# Reading a nanobody interface through its side chains

The target was a ferritin-like domain-containing protein from Bacillales: MALVGELTAIRFYRRLMDMAPNAEHREQIEHAYKDEHKHYRMFAHLYFRLTGRRPDVQPMTVTFATYEEGLKKAFYDEVEAAELYRDTQLLTRSQTIRDIFYEAMTDEMEHAARFSFIYHQL

The starting nanobody, numbered sequentially rather than by an antibody scheme, was: QVQLVEYGGGSVQAGGYLRLSCVASGSIRGILLIGWYRQAPGKERELVASIFLGTSLNYADSVKGRFTISRDNAKNTVYLQMNSLKPEDTAVYYCAAVSLIDDLYTYWGQGTQVTVSS

Predicted complex (target, then binder):
């Protein structure tokens, strides 16, 4: 979640795209993949604003055996991230920070919907 | 508001270890960033280690592999375990926290002296 979580998702979704059974599945995962790059940049910029330093974090390894298992894990990861970003947004009156977390939250909710939709097709 | 109190500073020989504690109180649910800064005499204050959004750990290059930041949520305490201490680690160490609730205001502890002798 946040910096580590976004980097982890980038690698994870790259792998899921490579395992996707058709173009529709690949396209839905790719949309989320691109958004995770956007989220990493947003959070990295915030970290720099707060600390004067660029983040130096490493992604975690995600383990799963099948495409179906991986897609299900991606769904749960997205709903958990959405909850975290919503809770963060609600704690501040800073419009700039609220906008950052609102965008991330709503993107993660959208991703969960995309993953649920294509999961149902399997 | 957030109050931060540091503990665990002191004097140690090179190669030794210390553990600093930062006890947080007040409106601590809204902490976006918490970590440790240090300032040696005649030098600028530098970020040593931090926890961003509760999970993303970052370290200055000069302390990687030697220092570990961690958090005990039950005690509202952030720790800095400092191993393999060097004379250049000598500084006043400050705990700092950025509060979401207080519009990104940064709260500082009063600092604790760490002295590493040859």
């Amino acid at each position: 979640m946040a910096l580590v979580g976004e980097l982890t998702a980038i690698r994870f979704y790259r792998r899921l795209m490579d395992m996707a059974p058709n173009a529709e599945h690949r396209e839905q995962i790719e949309h989320a993949y691109k958004d995770e790059h956007k989220h990493y940049r947003m959070f990295a910029h915030l970290y720099f604003r707060l600390t004067g330093r660029r983040p130096d974090v490493q992604p975690m390894t995600v383990t799963f055996a099948t495409y179906e298992e991986g897609l299900k894990k991606a769904f749960y990861d997205e709903v958990e991230a959405a909850e975290l970003y919503r809770d963060t947004q609600l704690l501040t009156r800073s419009q700039t920070i609220r906008d950052i977390f609102y965008e991330a939250m709503t993107d993660e909710m959208e991703h969960a919907a995309r993953f649920s939709f294509i999961y149902h097709q399997l | 508001q957030v109050q931060l109190v540091e503990y665990g500073g002191g004097s140690v020989q090179a190669g030794g270890y210390l553990r600093l504690s930062c006890v947080a109180s007040g409106s601590i649910r809204g902490i976006l960033l918490i970590g440790w800064y240090r300032q040696a005499p005649g030098k600028e204050r530098e970020l040593v280690a931090s926890i961003f959004l509760g999970t993303s750990l970052n370290y200055a290059d000069s302390v990687k592999g030697r220092f570990t930041i961690s958090r005990d949520n039950a005690k509202n305490t952030v720790y800095l375990q400092m191993n393999s201490l060097k004379p250049e680690d000598t500084a006043v160490y400050y705990c700092a926290a950025v509060s979401l609730i207080d519009d990104l205001y940064t709260y500082w502890g009063q600092g604790t002296q760490v002295t590493v002798s040859s």

All structures and effects of substitutions described here were inferred from computational predictions, not measured.

## The CDR3 and CDR2 loops

The first variant, L100→Y in the binder's CDR3, was predicted to be strongly deleterious. Leucine had rested against target L91 and T92, with its backbone hydrogen-bonded to T92. With tyrosine, the nanobody could not be placed reliably, so there were no new contacts to inspect. A long, rigid ring may have fitted this spot less well than leucine. The starting design remained the incumbent, the best so far and the basis for the next variant.

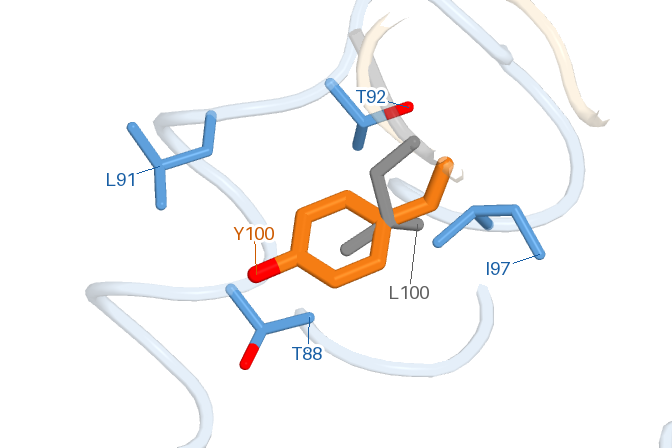
L100→Y beside target T88, L91, T92 and I97, with the old side chain in gray, the new one in orange and target residues in blue. The close-ups each come from a single predicted structure, whose polar contacts are dashed; only those that persist from model to model count as bonds in the text.

With S56→I in CDR2, predicted binding was sharply reduced. Serine had touched target L3 and formed a hydrogen bond to the backbone of target V4, whereas the variant gave no trustworthy arrangement of the complex. Isoleucine has no hydroxyl and branches close to the main chain, which may have been awkward so near the target's backbone.

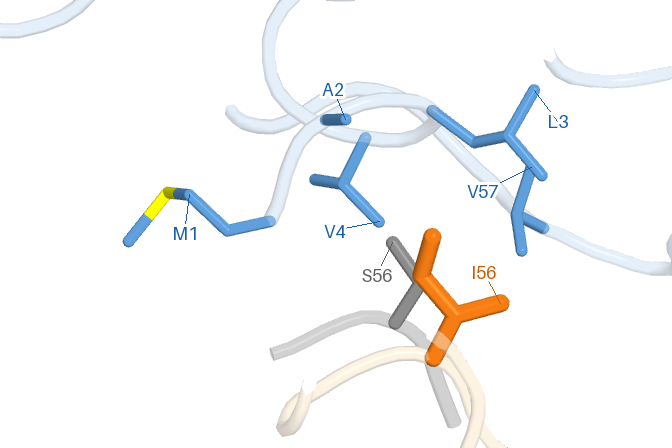
S56→I with target residues M1 to V4 and V57.

L53→Y, also in CDR2, was predicted to be beneficial. Leucine had reached target A2 and F101. Tyrosine kept these contacts, extended to target M1, L84, Y85 and T88, and hydrogen-bonded to T88 and the backbone of L84. The site appeared to suit a ring tipped with a hydroxyl, which can cover nonpolar surface while pairing with nearby polar groups. This variant became the incumbent.

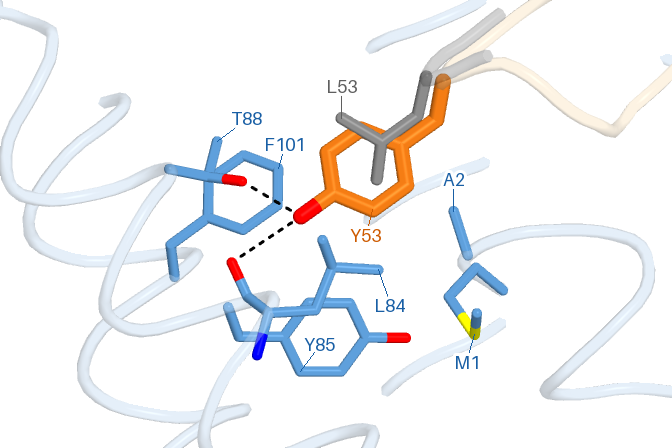
L53→Y among target M1, A2, L84, Y85, T88 and F101.

After S56→A, the modelled interface deteriorated. Alanine still lay against target L3 but could not make serine's hydrogen bond to the target V4 backbone. Elsewhere, the backbone of binder L47 gained a hydrogen bond to target R53, while binder F52 and I101 lost contact with target A2 and L91, respectively. The likely cost was giving up a polar contact without adding any packing at that position.

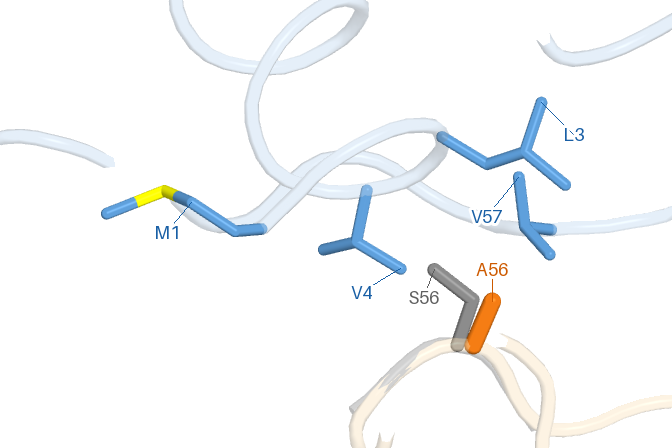
S56→A near target M1, L3, V4 and V57.

The substitution L100→F reduced predicted binding. In the incumbent, leucine's contacts were confined to target T92. Phenylalanine preserved them, including the backbone hydrogen bond, and added target T88, L91 and I97, while binder L32 gained target L46. These contacts did not explain the decline, a reminder that touching more of the target need not mean fitting it better.

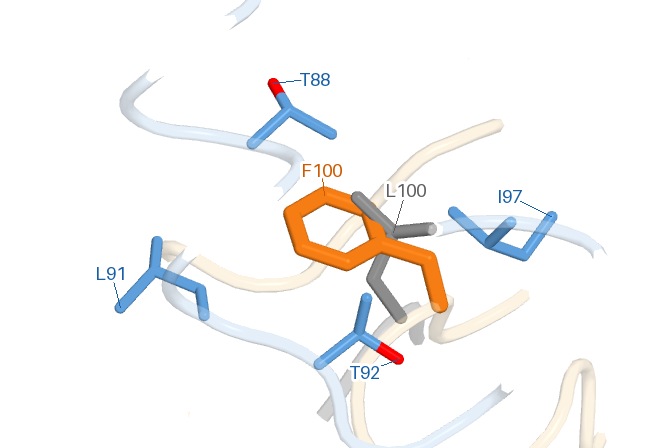
L100→F alongside target T88, L91, T92 and I97.

Y53→W was predicted to be severely damaging. Tryptophan retained the hydrogen bond to target T88 and reached target F43, but lost the packing on target M1 and L84 and the bond to the L84 backbone. Binder L33 also came away from target Y47 and L50. The larger ring probably could not reproduce tyrosine's geometry, and may have shifted neighbouring parts of the interface.

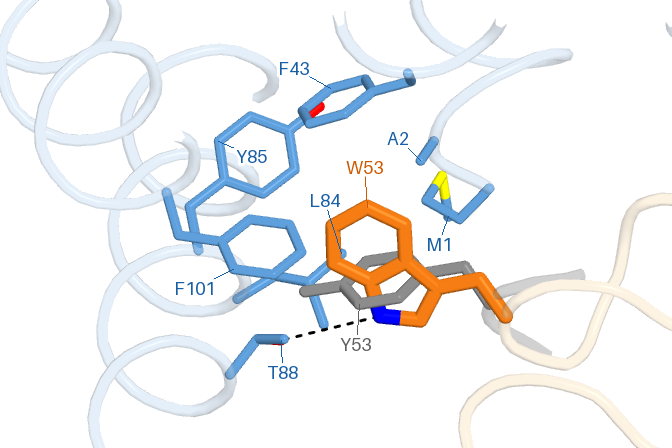
Y53→W with target M1, F43, L84, T88 and their neighbours.

Predicted binding was greatly reduced by Y53→S. Serine only grazed target M1 and A2, giving up tyrosine's contacts with target L84, Y85, T88 and F101, hydrogen bonds included. Both side chains carry a hydroxyl, so the comparison suggested that the ring was needed to fill the site and deliver that group to its partners.

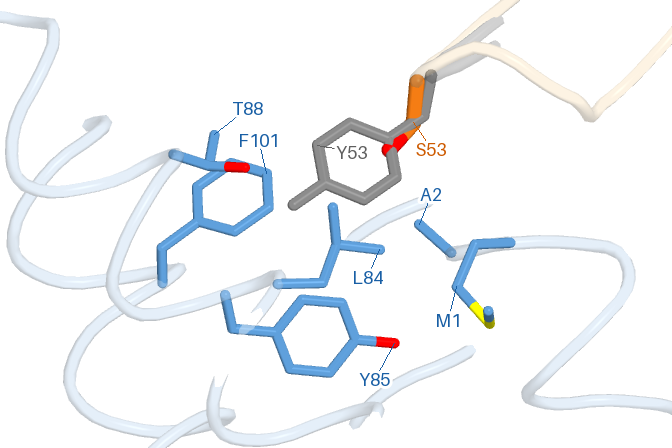
Y53→S shown with target M1, A2, L84, Y85, T88 and F101.

In CDR3, I101→V was predicted to be neutral. Isoleucine had leaned on target L91, which valine, shorter by one carbon, scarcely reached. Binder Y53 also lost its packing against target L84. Neither contact seemed to contribute much, and the incumbent kept I101.

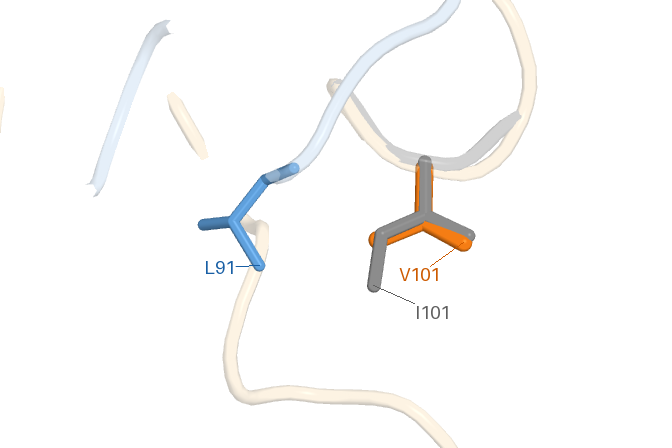
I101→V next to target L91.

## CDR2 around target Y47

The modelled interface improved with N58→D. Asparagine had lain against target Y47 and P55 and hydrogen-bonded to the backbone of target D56. Aspartate kept that bond and the Y47 packing, and added a hydrogen bond to Y47 and a salt bridge with target R53. The backbone of binder Y59 also gained a hydrogen bond to that arginine. Because aspartate is nearly the same shape as asparagine, the benefit plausibly came from placing a negative charge beside a positive one. D58 joined Y53 in the incumbent.

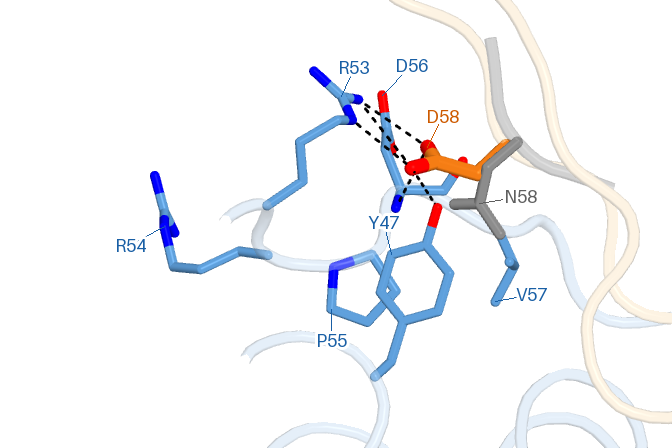
N58→D beside target Y47 and the target loop from R53 to V57.

F52→L was predicted to be highly deleterious. Phenylalanine had spanned target A2, L3, L46 and Y47, linking the start of the target chain with a helix further along. The leucine variant yielded no dependable placement. Since leucine is also hydrophobic, the ring's breadth and flatness were probably what mattered.

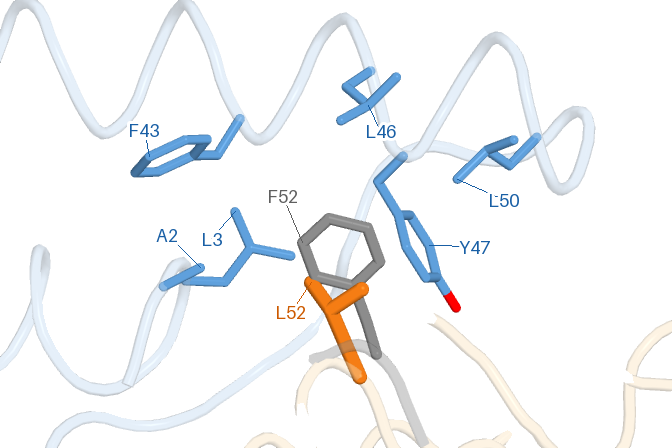
F52→L among target A2, L3, F43, L46, Y47 and L50.

With D58→H, the modelled interface deteriorated markedly. Histidine sat against target Y47, P55 and V57, but made neither aspartate's hydrogen bonds nor its salt bridge to target R53. The bond from the binder Y59 backbone to that arginine disappeared too. Packing by a mostly uncharged ring apparently could not replace the polar network around a compact carboxylate.

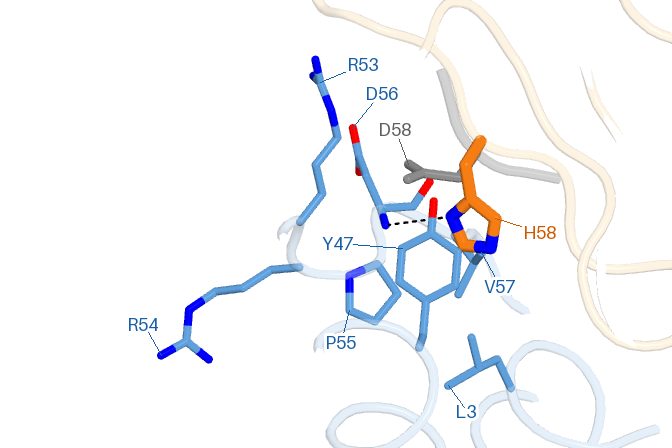
D58→H with target L3, Y47 and R53 to V57.

## CDR2 around target T88 and F101

Y53→W, now made in the design carrying D58, greatly reduced predicted binding. Tryptophan contacted target A2, F43, Y85, T88 and F101, but this time kept neither of tyrosine's hydrogen bonds. Binder D58 also lost its bond to the target D56 backbone. A similar outcome in both backgrounds strengthened the inference that tryptophan itself was a poor match for the site.

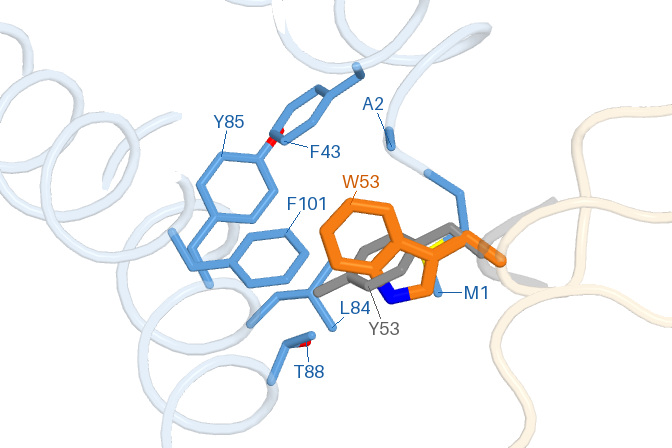
Y53→W near target A2, F43, L84, Y85, T88 and F101.

The substitution Y53→R was predicted to be very damaging. The binder's new arginine touched and hydrogen-bonded to target T88, but lost the rest of tyrosine's contacts. Reaching T88 was evidently insufficient, and a flexible, charged side chain probably suited these largely nonpolar surroundings poorly.

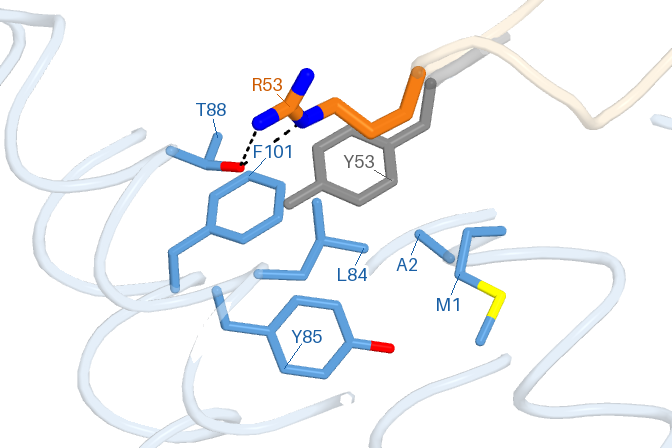
Y53→R among target M1, A2, L84, Y85, T88 and F101.

## CDR3 near target I97 and CDR2 near target V4

L104→G in CDR3 was predicted to be advantageous. Leucine had rested on target I97, whereas glycine only brushed target T92 and I97. Other contacts shifted: binder V98 gained target L50, binder L100 gained target T88, and binder D58 packed against target R53, while binder L32 and F52 lost target L50 and L46, respectively. The benefit may therefore have been indirect, with a small, flexible residue letting the loop settle differently. G104 was carried forward in the new incumbent.

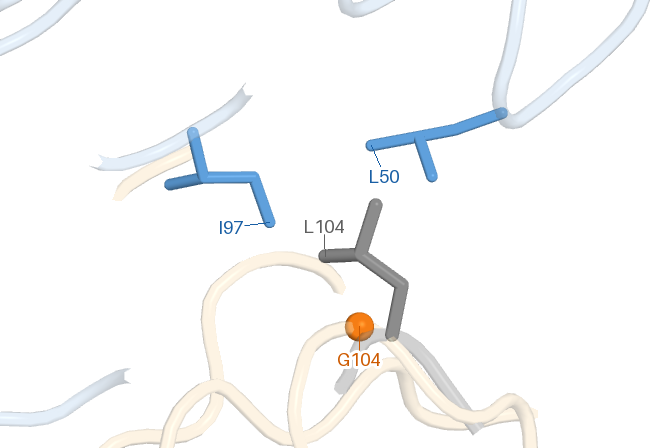
L104→G beside target L50 and I97.

Predicted binding was essentially unchanged by S56→F. Serine had hydrogen-bonded to the backbones of target M1 and V4 while touching target L3 and V4. Phenylalanine gave up the bonds, kept the packing and spread onto target Y47, P55, D56 and V57. The added surface may have offset the lost polar contacts, a trade that alanine was too small to make and for which isoleucine perhaps had an unsuitable shape. The incumbent retained S56.

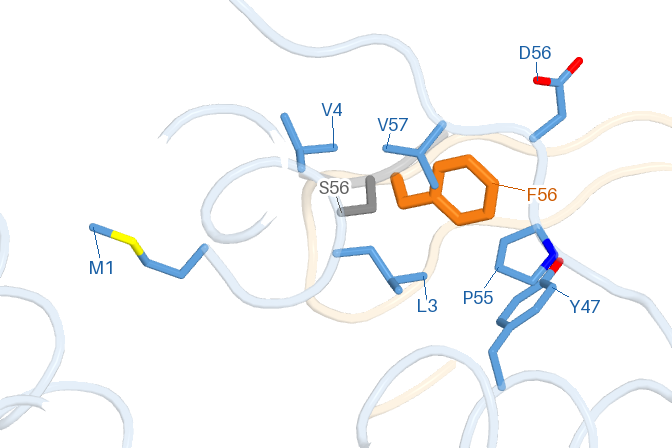
S56→F with target M1, L3, V4, Y47 and P55 to V57.

With G104→W, the modelled interface deteriorated severely. Where glycine had hardly met the target, tryptophan lay against target L46, R49, L50, T96 and I97 and hydrogen-bonded to target S94. However, neighbouring binder D103 lost its hydrogen bonds to target T92 and the R93 backbone, along with its packing on R93. The bulky ring seemed to win its own contacts at the expense of the surrounding loop.

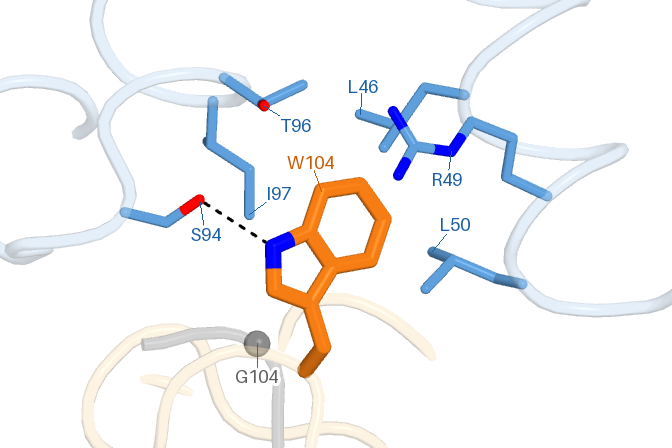
G104→W among target L46, R49, L50, S94, T96 and I97.

L100→S was predicted to be strongly deleterious. In this incumbent, leucine nestled against target T88, L91, T92 and I97, with its backbone bonded to T92. The serine variant's position on the target was too uncertain to interpret. Together with the tyrosine and phenylalanine variants, this suggested that the site favored a medium-sized aliphatic side chain.

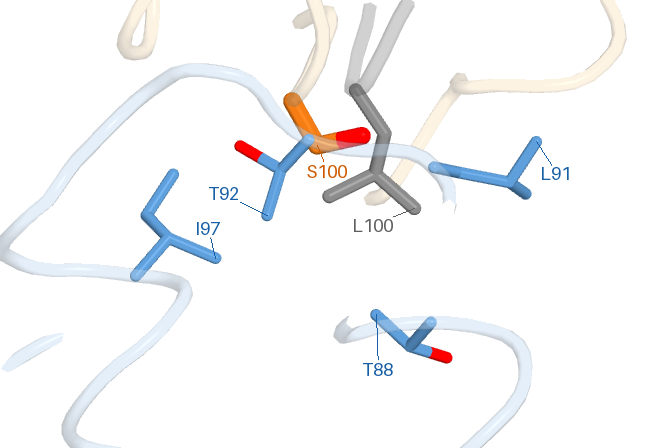
L100→S near target T88, L91, T92 and I97.

## The whole interface

The best design overall carried L53→Y + N58→D + L104→G. Its predicted binding was greatly improved over the start, and its interface was modelled with confidence.

Its sequence was: QVQLVEYGGGSVQAGGYLRLSCVASGSIRGILLIGWYRQAPGKERELVASIFYGTSLDYADSVKGRFTISRDNAKNTVYLQMNSLKPEDTAVYYCAAVSLIDDGYTYWGQGTQVTVSS

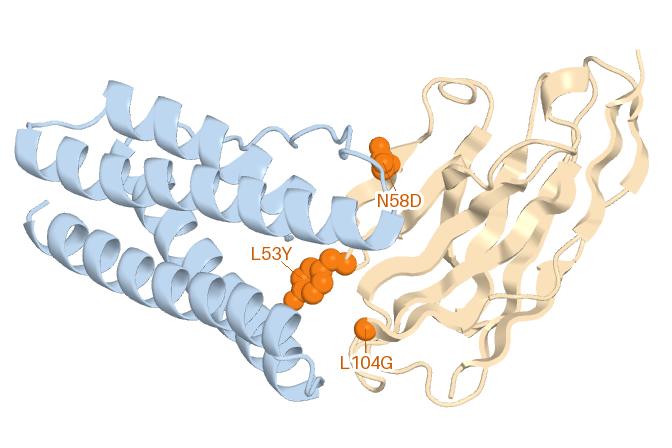
The final complex, with the target in pale blue, the binder in pale orange and the side chains changed by L53→Y + N58→D + L104→G as orange spheres.

The predictions favored an interface anchored by the binder's CDR2. Position 52 called for phenylalanine's broad ring against target L3 and Y47. Position 53 did best with tyrosine, which combined packing with hydrogen bonds to target T88 and the L84 backbone. Position 58 did best with aspartate, facing target Y47 and R53. Binder position 56 accepted either a hydrogen-bonding serine or a broadly packing phenylalanine.

In the binder's CDR3, the predictions favored leucine at 100 and glycine at 104, with D103 able to reach target T92 and R93, while 101 tolerated isoleucine or valine. They argued against leucine at 52; tryptophan, serine or arginine at 53; alanine or isoleucine at 56; histidine at 58; tyrosine, phenylalanine or serine at 100; and tryptophan at 104. On this target, matching shape and polar partners was predicted to help more than adding bulk.